Biochemist: The target is a surface-adhesin E family protein from Brevundimonas, possibly just one domain of it, and the binder is a 93-residue minibinder.

Target sequence: MLKSMFVGAAALMLSAGAAAAGEWEAIAISDNAVMAVDWQSMRINGSMRRINTALVAVEPEPGQFDWATSLLDVDCSRPRYRTIQSSFYFIDGSSASDDFIGDDSWTDINSGSLMEDMRSEVCAASAGKEGYFDDPQTFAINARRVMLEAQ

Starting design: SRRKVIGLAIAAAARSLKNVKKAIAILKQLAEALEEEVEDEEDEEDKEELEVHVEGLRKKIEAMENGEEDKEVLQRKIERLAEETARIMRRRR

Computed backbone of the complex, before any changes:
């Protein structure tokens, strides 16, 4: 389930050699996952927004990824997104599986979903919004701890 | 760092509104982290401001745990508490 939510292109932020620290903020929460976006990465082109996101698995099955990043296009004029690339990691930052590369196809967003919460936040955000974490691995470590302690 | 964890707890509480019990548990973690922040604050005026906020937060958490308010009322209170805390922490940034 978590892998299929991020069926998409790896964020190239690691391969691109980040020029600036990220601005990661949690924007959607479920019982077993936390989703964040990197506000520093957001690019606005008309009604479309391109942004790096992260998904943190609170209690993954053994051998499954601990956290993943995805570069998404979010359509603010109708409820859909597409994944450009995703990368999957263990908690220590090592790769958990091959990257996913998208095919430019759009995925509809259902109302009441985690992705709708993400779209709502992304489409309402101003340029230059700030987050709380400068990298997704540190975000993932802390998000998991907070969620586990809340059980 | 503790300030980053505080920011995460604020966001997590505000976004856990569908599960009020979990949101309240996260607010408790937030209160604990803020109490540690108070102890480390060297500016007496800033320390007093944060102490007052934490005391208010603790009282509101206890009231929500002991009360019988309906879910929608609790959701609005939790959201307001998270927003108020975020404003205070942004000023100290």
């Amino acid at each position: 389930m978590l892998k299929s939510m991020f069926v998409g292109a790896a964020a190239l932020m690691l391969s691109a050699g980040a020029a600036a620290a990220g601005e990661w903020e949690a924007i959607a929460i479920s019982d077993n996952a936390v989703m964040a976006v990197d506000w520093q990465s957001m690019r606005i082109n008309g009604s479309m927004r391109r942004i790096n996101t992260a998904l943190v698995a609170v209690e993954p099955e053994p051998g499954q990824f601990d956290w993943a990043t995805s570069l998404l296009d979010v359509d603010c004029s109708r409820p859909r997104y597409r994944t450009i690339q995703s990368s999957f990691y263990f908690i220590d930052g090592s790769s958990a599986s091959d990257d996913f590369i998208g095919d430019d196809s759009w995925t509809d967003i259902n109302s009441g979903s985690l992705m709708e919460d993400m779209r709502s936040e992304v489409c309402a955000a101003s340029a230059g919004k700030e987050g709380y974490f400068d990298d997704p691995q540190t975000f993932a470590i802390n998000a998991r701890r907070v969620m586990l302690e809340a059980q | 760092s503790r300030r980053k964890v505080i920011g995460l707890a604020i966001a997590a509480a505000a976004r856990s509104l569908k599960n009020v019990k979990k949101a309240i548990a996260i607010l408790k973690q937030l209160a604990e982290a803020l109490e540690e922040e108070v102890e480390d604050e060297e500016d007496e005026e800033d320390k007093e401001e944060l102490e007052v906020h934490v005391e208010g937060l603790r009282k509101k958490i206890e009231a929500m745990e002991n009360g019988e308010e309906d879910k929608e009322v609790l959701q609005r209170k939790i959201e307001r508490l998270a927003e108020e805390t975020a404003r205070i922490m942004r000023r100290r940034r």

How does this design sit on the target?

Structural biologist: The prediction cannot place this helical binder with any confidence, so there is no interface to describe. Nothing here comes from an assay: every structure and every effect on binding is computed by a model.

Biochemist: Does the L8Q substitution, in the binder's first helix, tend to improve or spoil predicted binding?

Structural biologist: It tends to spoil it. The substitution trades a hydrophobic side chain for a polar amide, but neither version has a reliable pose, so contacts cannot explain the difference. The starting design remains the running best.

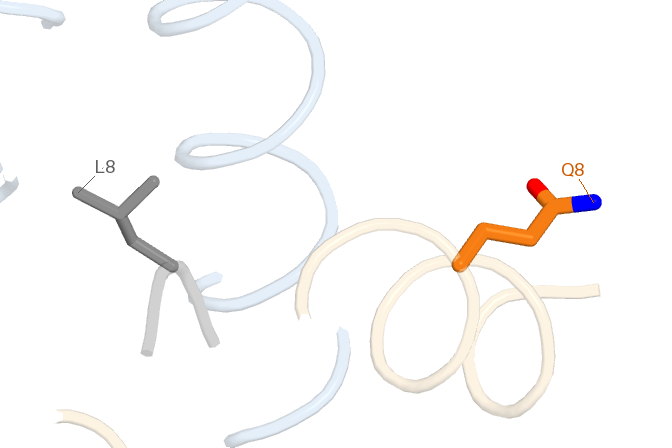
L8Q with the old binder laid onto the new pose and no target residue near enough to draw; close-ups show the old side chain in gray, the new one in orange and target residues in blue. Here and below, any dashes link polar atoms that lie close in one sampled model; the text follows the consensus of the predictions, so the two can differ.

Biochemist: Would A12L, in the same helix, leave the binder binding any differently from the running best?

Structural biologist: Yes, it is predicted to bind far more strongly, and a confident pose appears. Leu12 nestles against the target's Val34, on a strand, and Val146 and Met147, on a helix. Alanine's methyl group is probably too short to fill that hydrophobic space, whereas leucine can reach both elements and anchor the binder. A12L is carried forward.

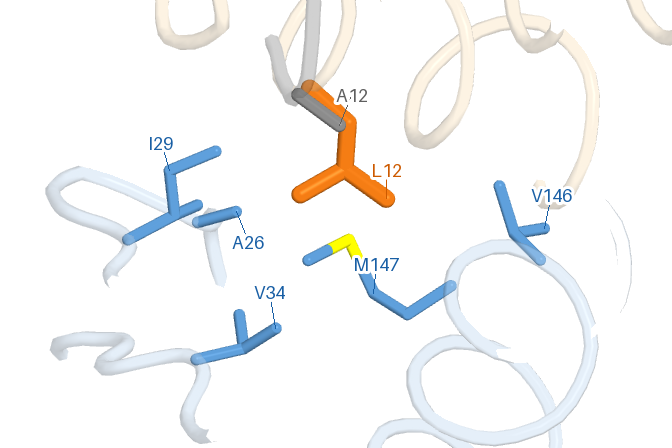
A12L with target residues Ala26, Ile29, Val34, Val146 and Met147.

Biochemist: Does A25G, in the binder's second helix, disrupt association with the target?

Structural biologist: Yes, predicted association is severely disrupted. The binder's Ala25 rests on the target's Ala150, and glycine only grazes it. A new contact between the binder's Lys22 and the target's Met147 does not compensate. Glycine removes a small nonpolar surface and also makes a helix less stable, and either could contribute. Ala25 stays.

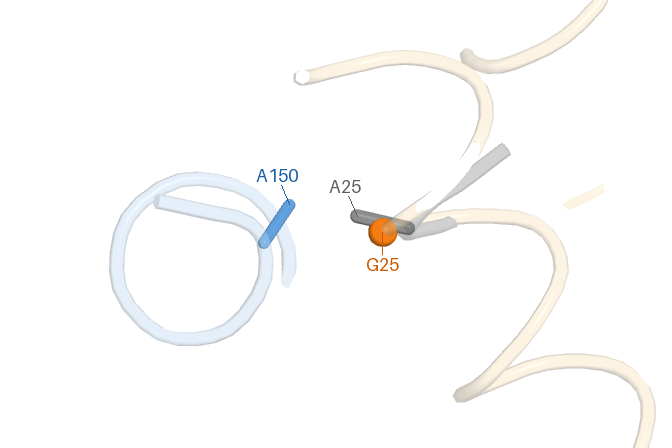
A25G with target residue Ala150.

Biochemist: Claim: the I26Y mutant, altered at the next position along, and the running best bind about equally. True or false?

Structural biologist: False; the mutant is predicted to bind far worse. The binder's Ile26 lies against the target's Val146 and Ala150. Tyrosine keeps both and adds Ile29 and Met147, while the binder's Leu8 picks up Val146. But Leu12 loses its hold on the target's Val34. My inference is that the bulky ring crowds the patch Leu12 occupies, so the extra contacts come at the anchor's expense. Ile26 is retained.

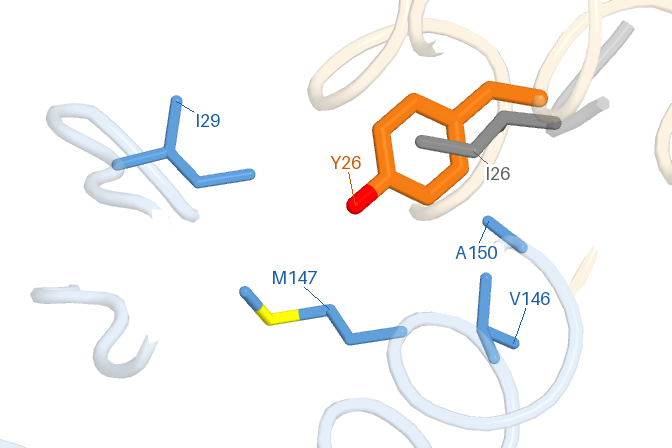
I26Y with target residues Ile29, Val146, Met147 and Ala150.

Biochemist: Back in the first helix, is R15Q expected to improve binding or spoil it?

Structural biologist: It is expected to spoil it badly. The binder's Arg15 lies along the target's Ala26 and Ile27, hydrogen-bonds to their backbone and forms a salt bridge with Glu121. Glutamine touches Ile27 and Ile29 but makes none of those polar links. It is shorter and neutral, so it presumably cannot tie the strand to the acidic side chain as arginine does. The running best is unchanged.

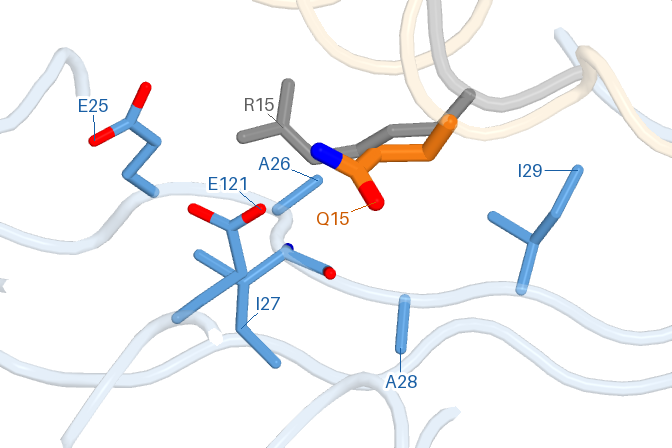
R15Q with target residues Glu25, Ala26, Ile27, Ala28, Ile29 and Glu121.

Biochemist: Would R15H bind any differently from the running best?

Structural biologist: Yes, more weakly in the model, though the drop is smaller than with glutamine. His15 keeps the hydrogen bond to the backbone of the target's Ile27 and touches Ile27, Ala28 and Glu121, and the binder's Lys22 gains contact with Met147. The salt bridge and the bond to Ala26 are gone. The order of arginine, histidine and glutamine suggests that this position rewards the polar links a side chain can make. Arg15 stays.

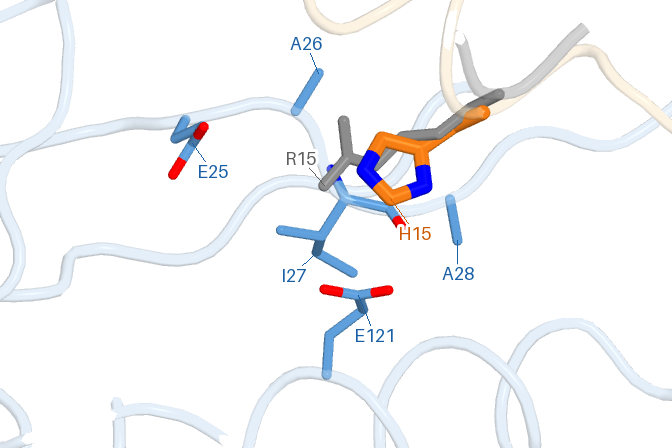
R15H with target residues Glu25, Ala26, Ile27, Ala28 and Glu121.

Biochemist: Does L12I disrupt the binder's association with the target?

Structural biologist: Yes, the model has it heavily disrupted. Ile12 still meets the target's Val146 and Met147, but touches Ile29 in place of Val34. Isoleucine is the same size as leucine but branches closer to the backbone, so shape seems to matter here as well as hydrophobicity. As with I26Y, losing Val34 accompanies a large predicted loss. Leu12 is kept.

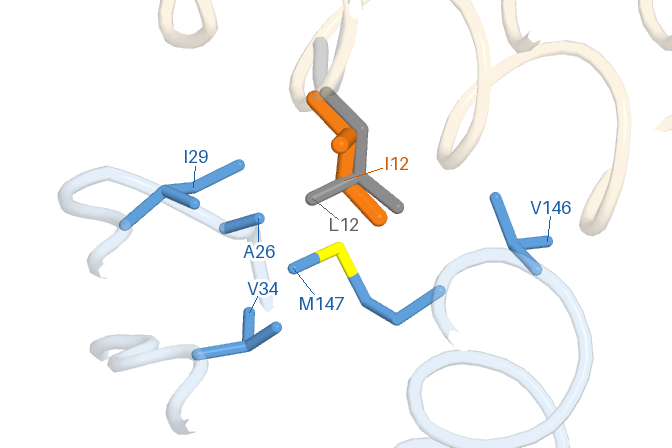
L12I with target residues Ala26, Ile29, Val34, Val146 and Met147.

Biochemist: Claim: K22E, in the second helix, leaves binding about equal to that of the running best. True or false?

Structural biologist: False; computed binding is far worse. The binder's Lys22 forms a salt bridge with Asp31, in a target loop. Glu22 has no lasting contact with the target, and the binder adopts a different pose. Reversing the charge would turn attraction to Asp31 into repulsion, which plausibly explains the move. Lys22 remains.

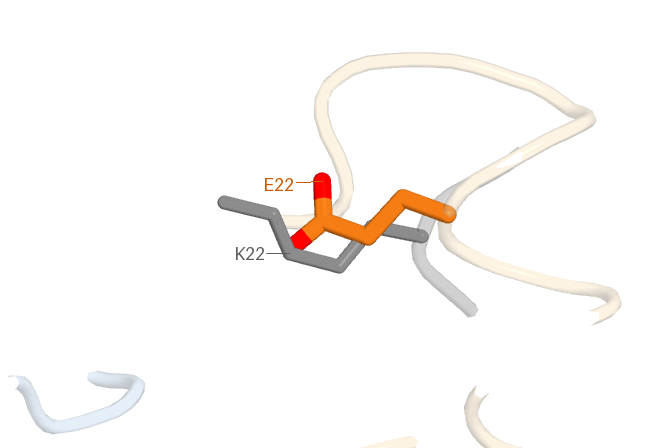
K22E with the old binder laid onto the new pose and no target residue near enough to draw.

Biochemist: Does the L12F substitution tend to help or harm predicted binding?

Structural biologist: It harms it greatly. Where the binder's Leu12 fits among the target's Val34, Val146 and Met147, phenylalanine leaves the model unable to settle on a pose. The rigid ring may be too large for the space, though there are no dependable new contacts to check that against. The substitution is dropped.

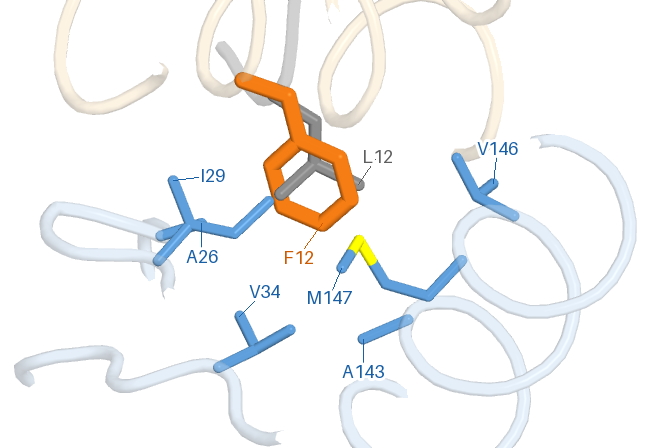
L12F with target residues Ala26, Ile29, Val34, Ala143, Val146 and Met147.

Biochemist: Would L12V change how strongly the binder is expected to bind?

Structural biologist: Yes, it is expected to bind far more weakly, again without a trustworthy pose. Valine is shorter than leucine and branches early like isoleucine, so it probably cannot span the target's Val34, Val146 and Met147. With alanine, valine, isoleucine and phenylalanine all faring much worse, the site appears to select for leucine's particular length and shape. Leu12 stays.

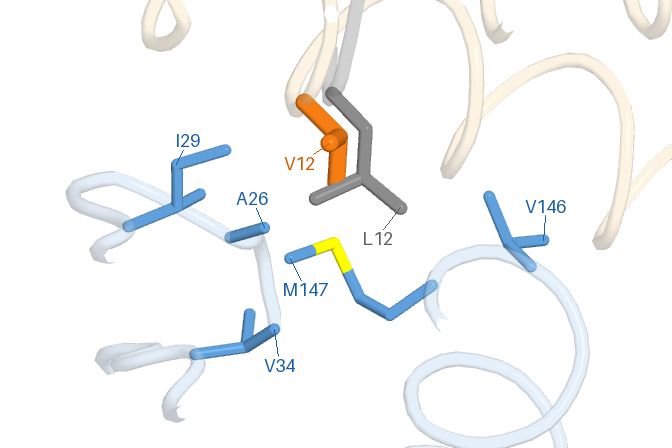
L12V with target residues Ala26, Ile29, Val34, Val146 and Met147.

Biochemist: Does Q29K, further along the second helix, disrupt association?

Structural biologist: Yes, modelled association suffers greatly. The binder's Gln29 leans on the target's Val146 and hydrogen-bonds to its backbone. Lysine gives up both interactions and touches Glu149 without forming a salt bridge. Elsewhere, the binder's Lys18 does gain a salt bridge with the target's Asp117, but that is not enough. The amide's fit against the target helix seems worth more than an added positive charge, and Gln29 is retained.

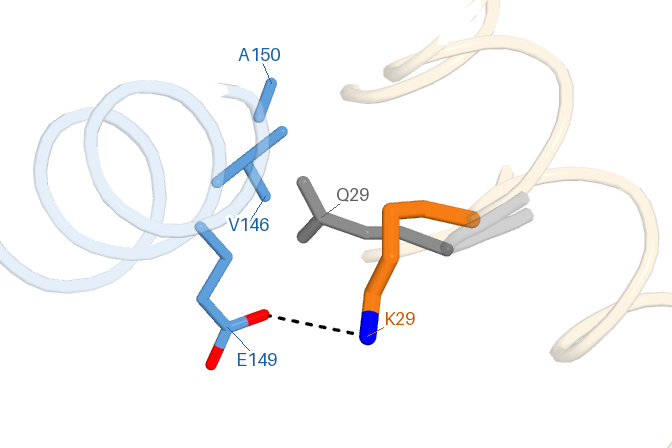
Q29K with target residues Val146, Glu149 and Ala150.

Biochemist: Claim: the L8I mutant and the running best bind about equally. True or false?

Structural biologist: False; the mutant is predicted to bind far worse. In the running best, the binder's Leu8 sits in a largely hydrophobic patch formed by the target's Phe133, from a loop, and Phe139, Asn142 and Ala143, from a helix. With isoleucine, the pose becomes uncertain. Its early branch may fit that patch poorly, and it also suits a helix somewhat less well. Leu8 stays.

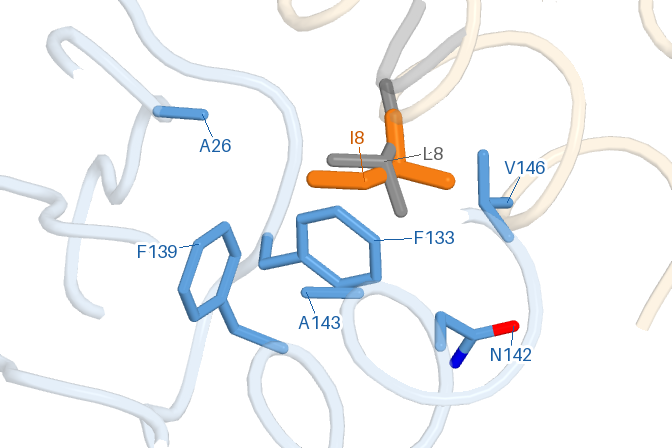
L8I with target residues Ala26, Phe133, Phe139, Asn142, Ala143 and Val146.

Biochemist: Next door, does A9L tend to improve or spoil binding in the model?

Structural biologist: It tends to improve it. The binder's Ala9 makes no persistent contact, whereas Leu9 reaches the target's Val146. The binder's Gln29 also gains contact with Glu149, while its Ile26 loses contact with Val146 and Ala150. The likely benefit is that leucine covers Val146 from the first helix, extending the hydrophobic face beside Leu8 and Leu12 enough to outweigh that loss. A9L joins A12L in the running best.

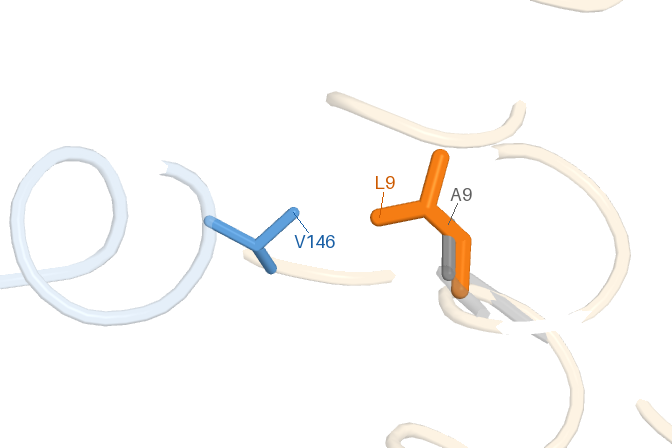
A9L with target residue Val146.

Biochemist: Would E79R, in the binder's fourth helix, make it bind any differently from the running best?

Structural biologist: No, essentially no differently, according to the prediction. Neither glutamate nor arginine engages the target steadily there. The binder's Ile26 regains contact with the target's Ala150, with no evident benefit. Unlike at position 22, this charge reversal has no partner on the target to disturb, which probably explains the indifference. It is not carried forward.

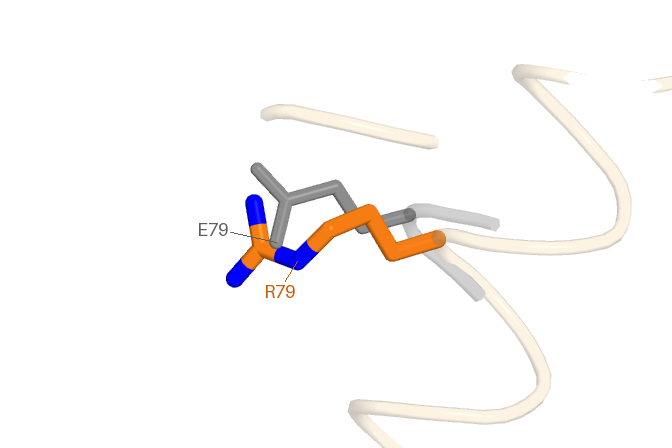
E79R, with no target residue near enough to draw.

Biochemist: Does L8R disrupt association with the target?

Structural biologist: Yes, predicted association is strongly disrupted, and the binder can no longer be placed confidently. Leu8's contacts with the target's Phe133, Phe139, Asn142 and Ala143 would give way to a long, charged side chain in mostly nonpolar surroundings, which is presumably costly. Since isoleucine also fares badly, the position seems to need both nonpolar character and leucine's shape. Leu8 is kept.

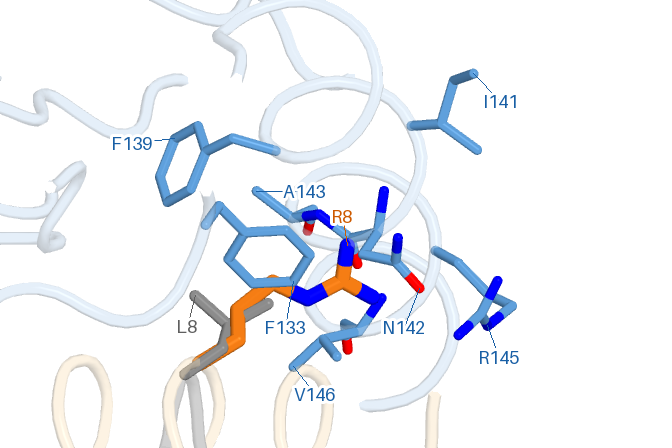
L8R laid onto the earlier design's pose, with target residues Phe133, Phe139, Ile141, Asn142, Ala143, Arg145 and Val146.

Biochemist: Claim: R93Q, at the binder's C-terminus, leaves binding about equal to that of the running best. True or false?

Structural biologist: True, they are predicted to bind about equally. This loop residue has no stable target contact as either arginine or glutamine. The binder's Gln29 loses its contact with the target's Glu149 at no apparent cost, which suggests that contact is minor. The running best keeps Arg93.

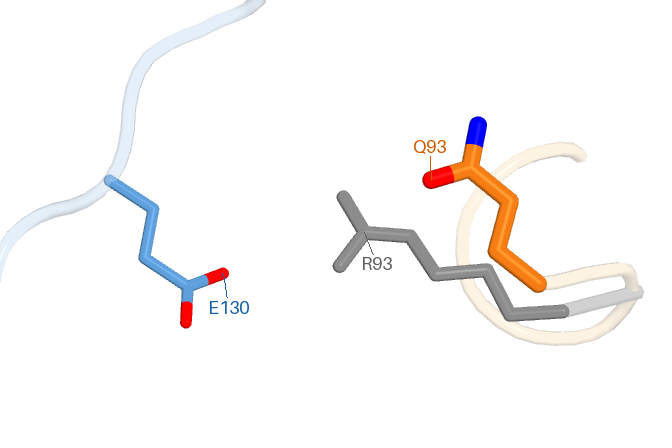
R93Q with target residue Glu130.

Biochemist: Which design is best overall?

Structural biologist: The one carrying A9L and A12L. It has a confident modelled interface and is predicted to bind far better than the starting design.

Final design: SRRKVIGLLIALAARSLKNVKKAIAILKQLAEALEEEVEDEEDEEDKEELEVHVEGLRKKIEAMENGEEDKEVLQRKIERLAEETARIMRRRR

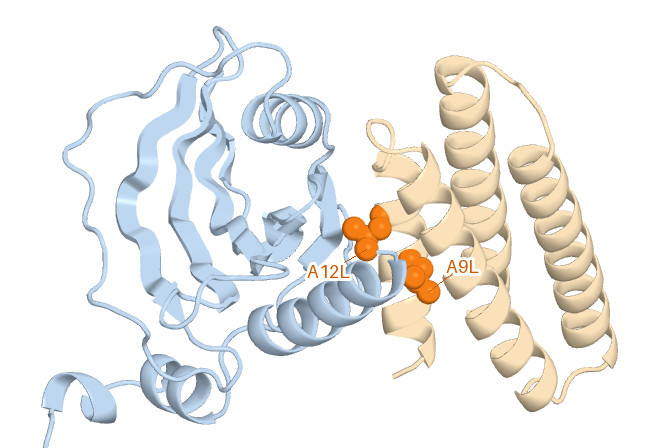
The whole final complex, with the target in pale blue, the binder in pale orange and the side chains that differ from the start as orange spheres.

Biochemist: So what does this target want from a binder?

Structural biologist: The predictions favor a hydrophobic core of leucines on the binder's first helix. Leu12 is the anchor, and in the final design it meets the target's Ala26, Val34 and Val146. Leu8 fills the patch around Phe133 and Phe139, and Leu9 adds cover over Val146.

Around that core, they favor arginine at binder position 15 for the target's Glu121, lysine at 22 for Asp31, alanine at 25 against Ala150, and glutamine at 29 for the backbone of Val146. The binder's Lys4 also forms a salt bridge with Asp134, and its Asn19 hydrogen-bonds to Asp31, though no mutant tests either.

They disfavor smaller, early-branching or aromatic replacements at binder position 12, and isoleucine or polar side chains at 8. Also to be avoided are glutamine or histidine at 15, a negative charge at 22, glycine at 25, a bulky tyrosine at 26 and lysine at 29. The charge changes at 79 and 93, outside the interface, make little predicted difference. At the interface, a close fit appears to matter more than simply touching more of the target.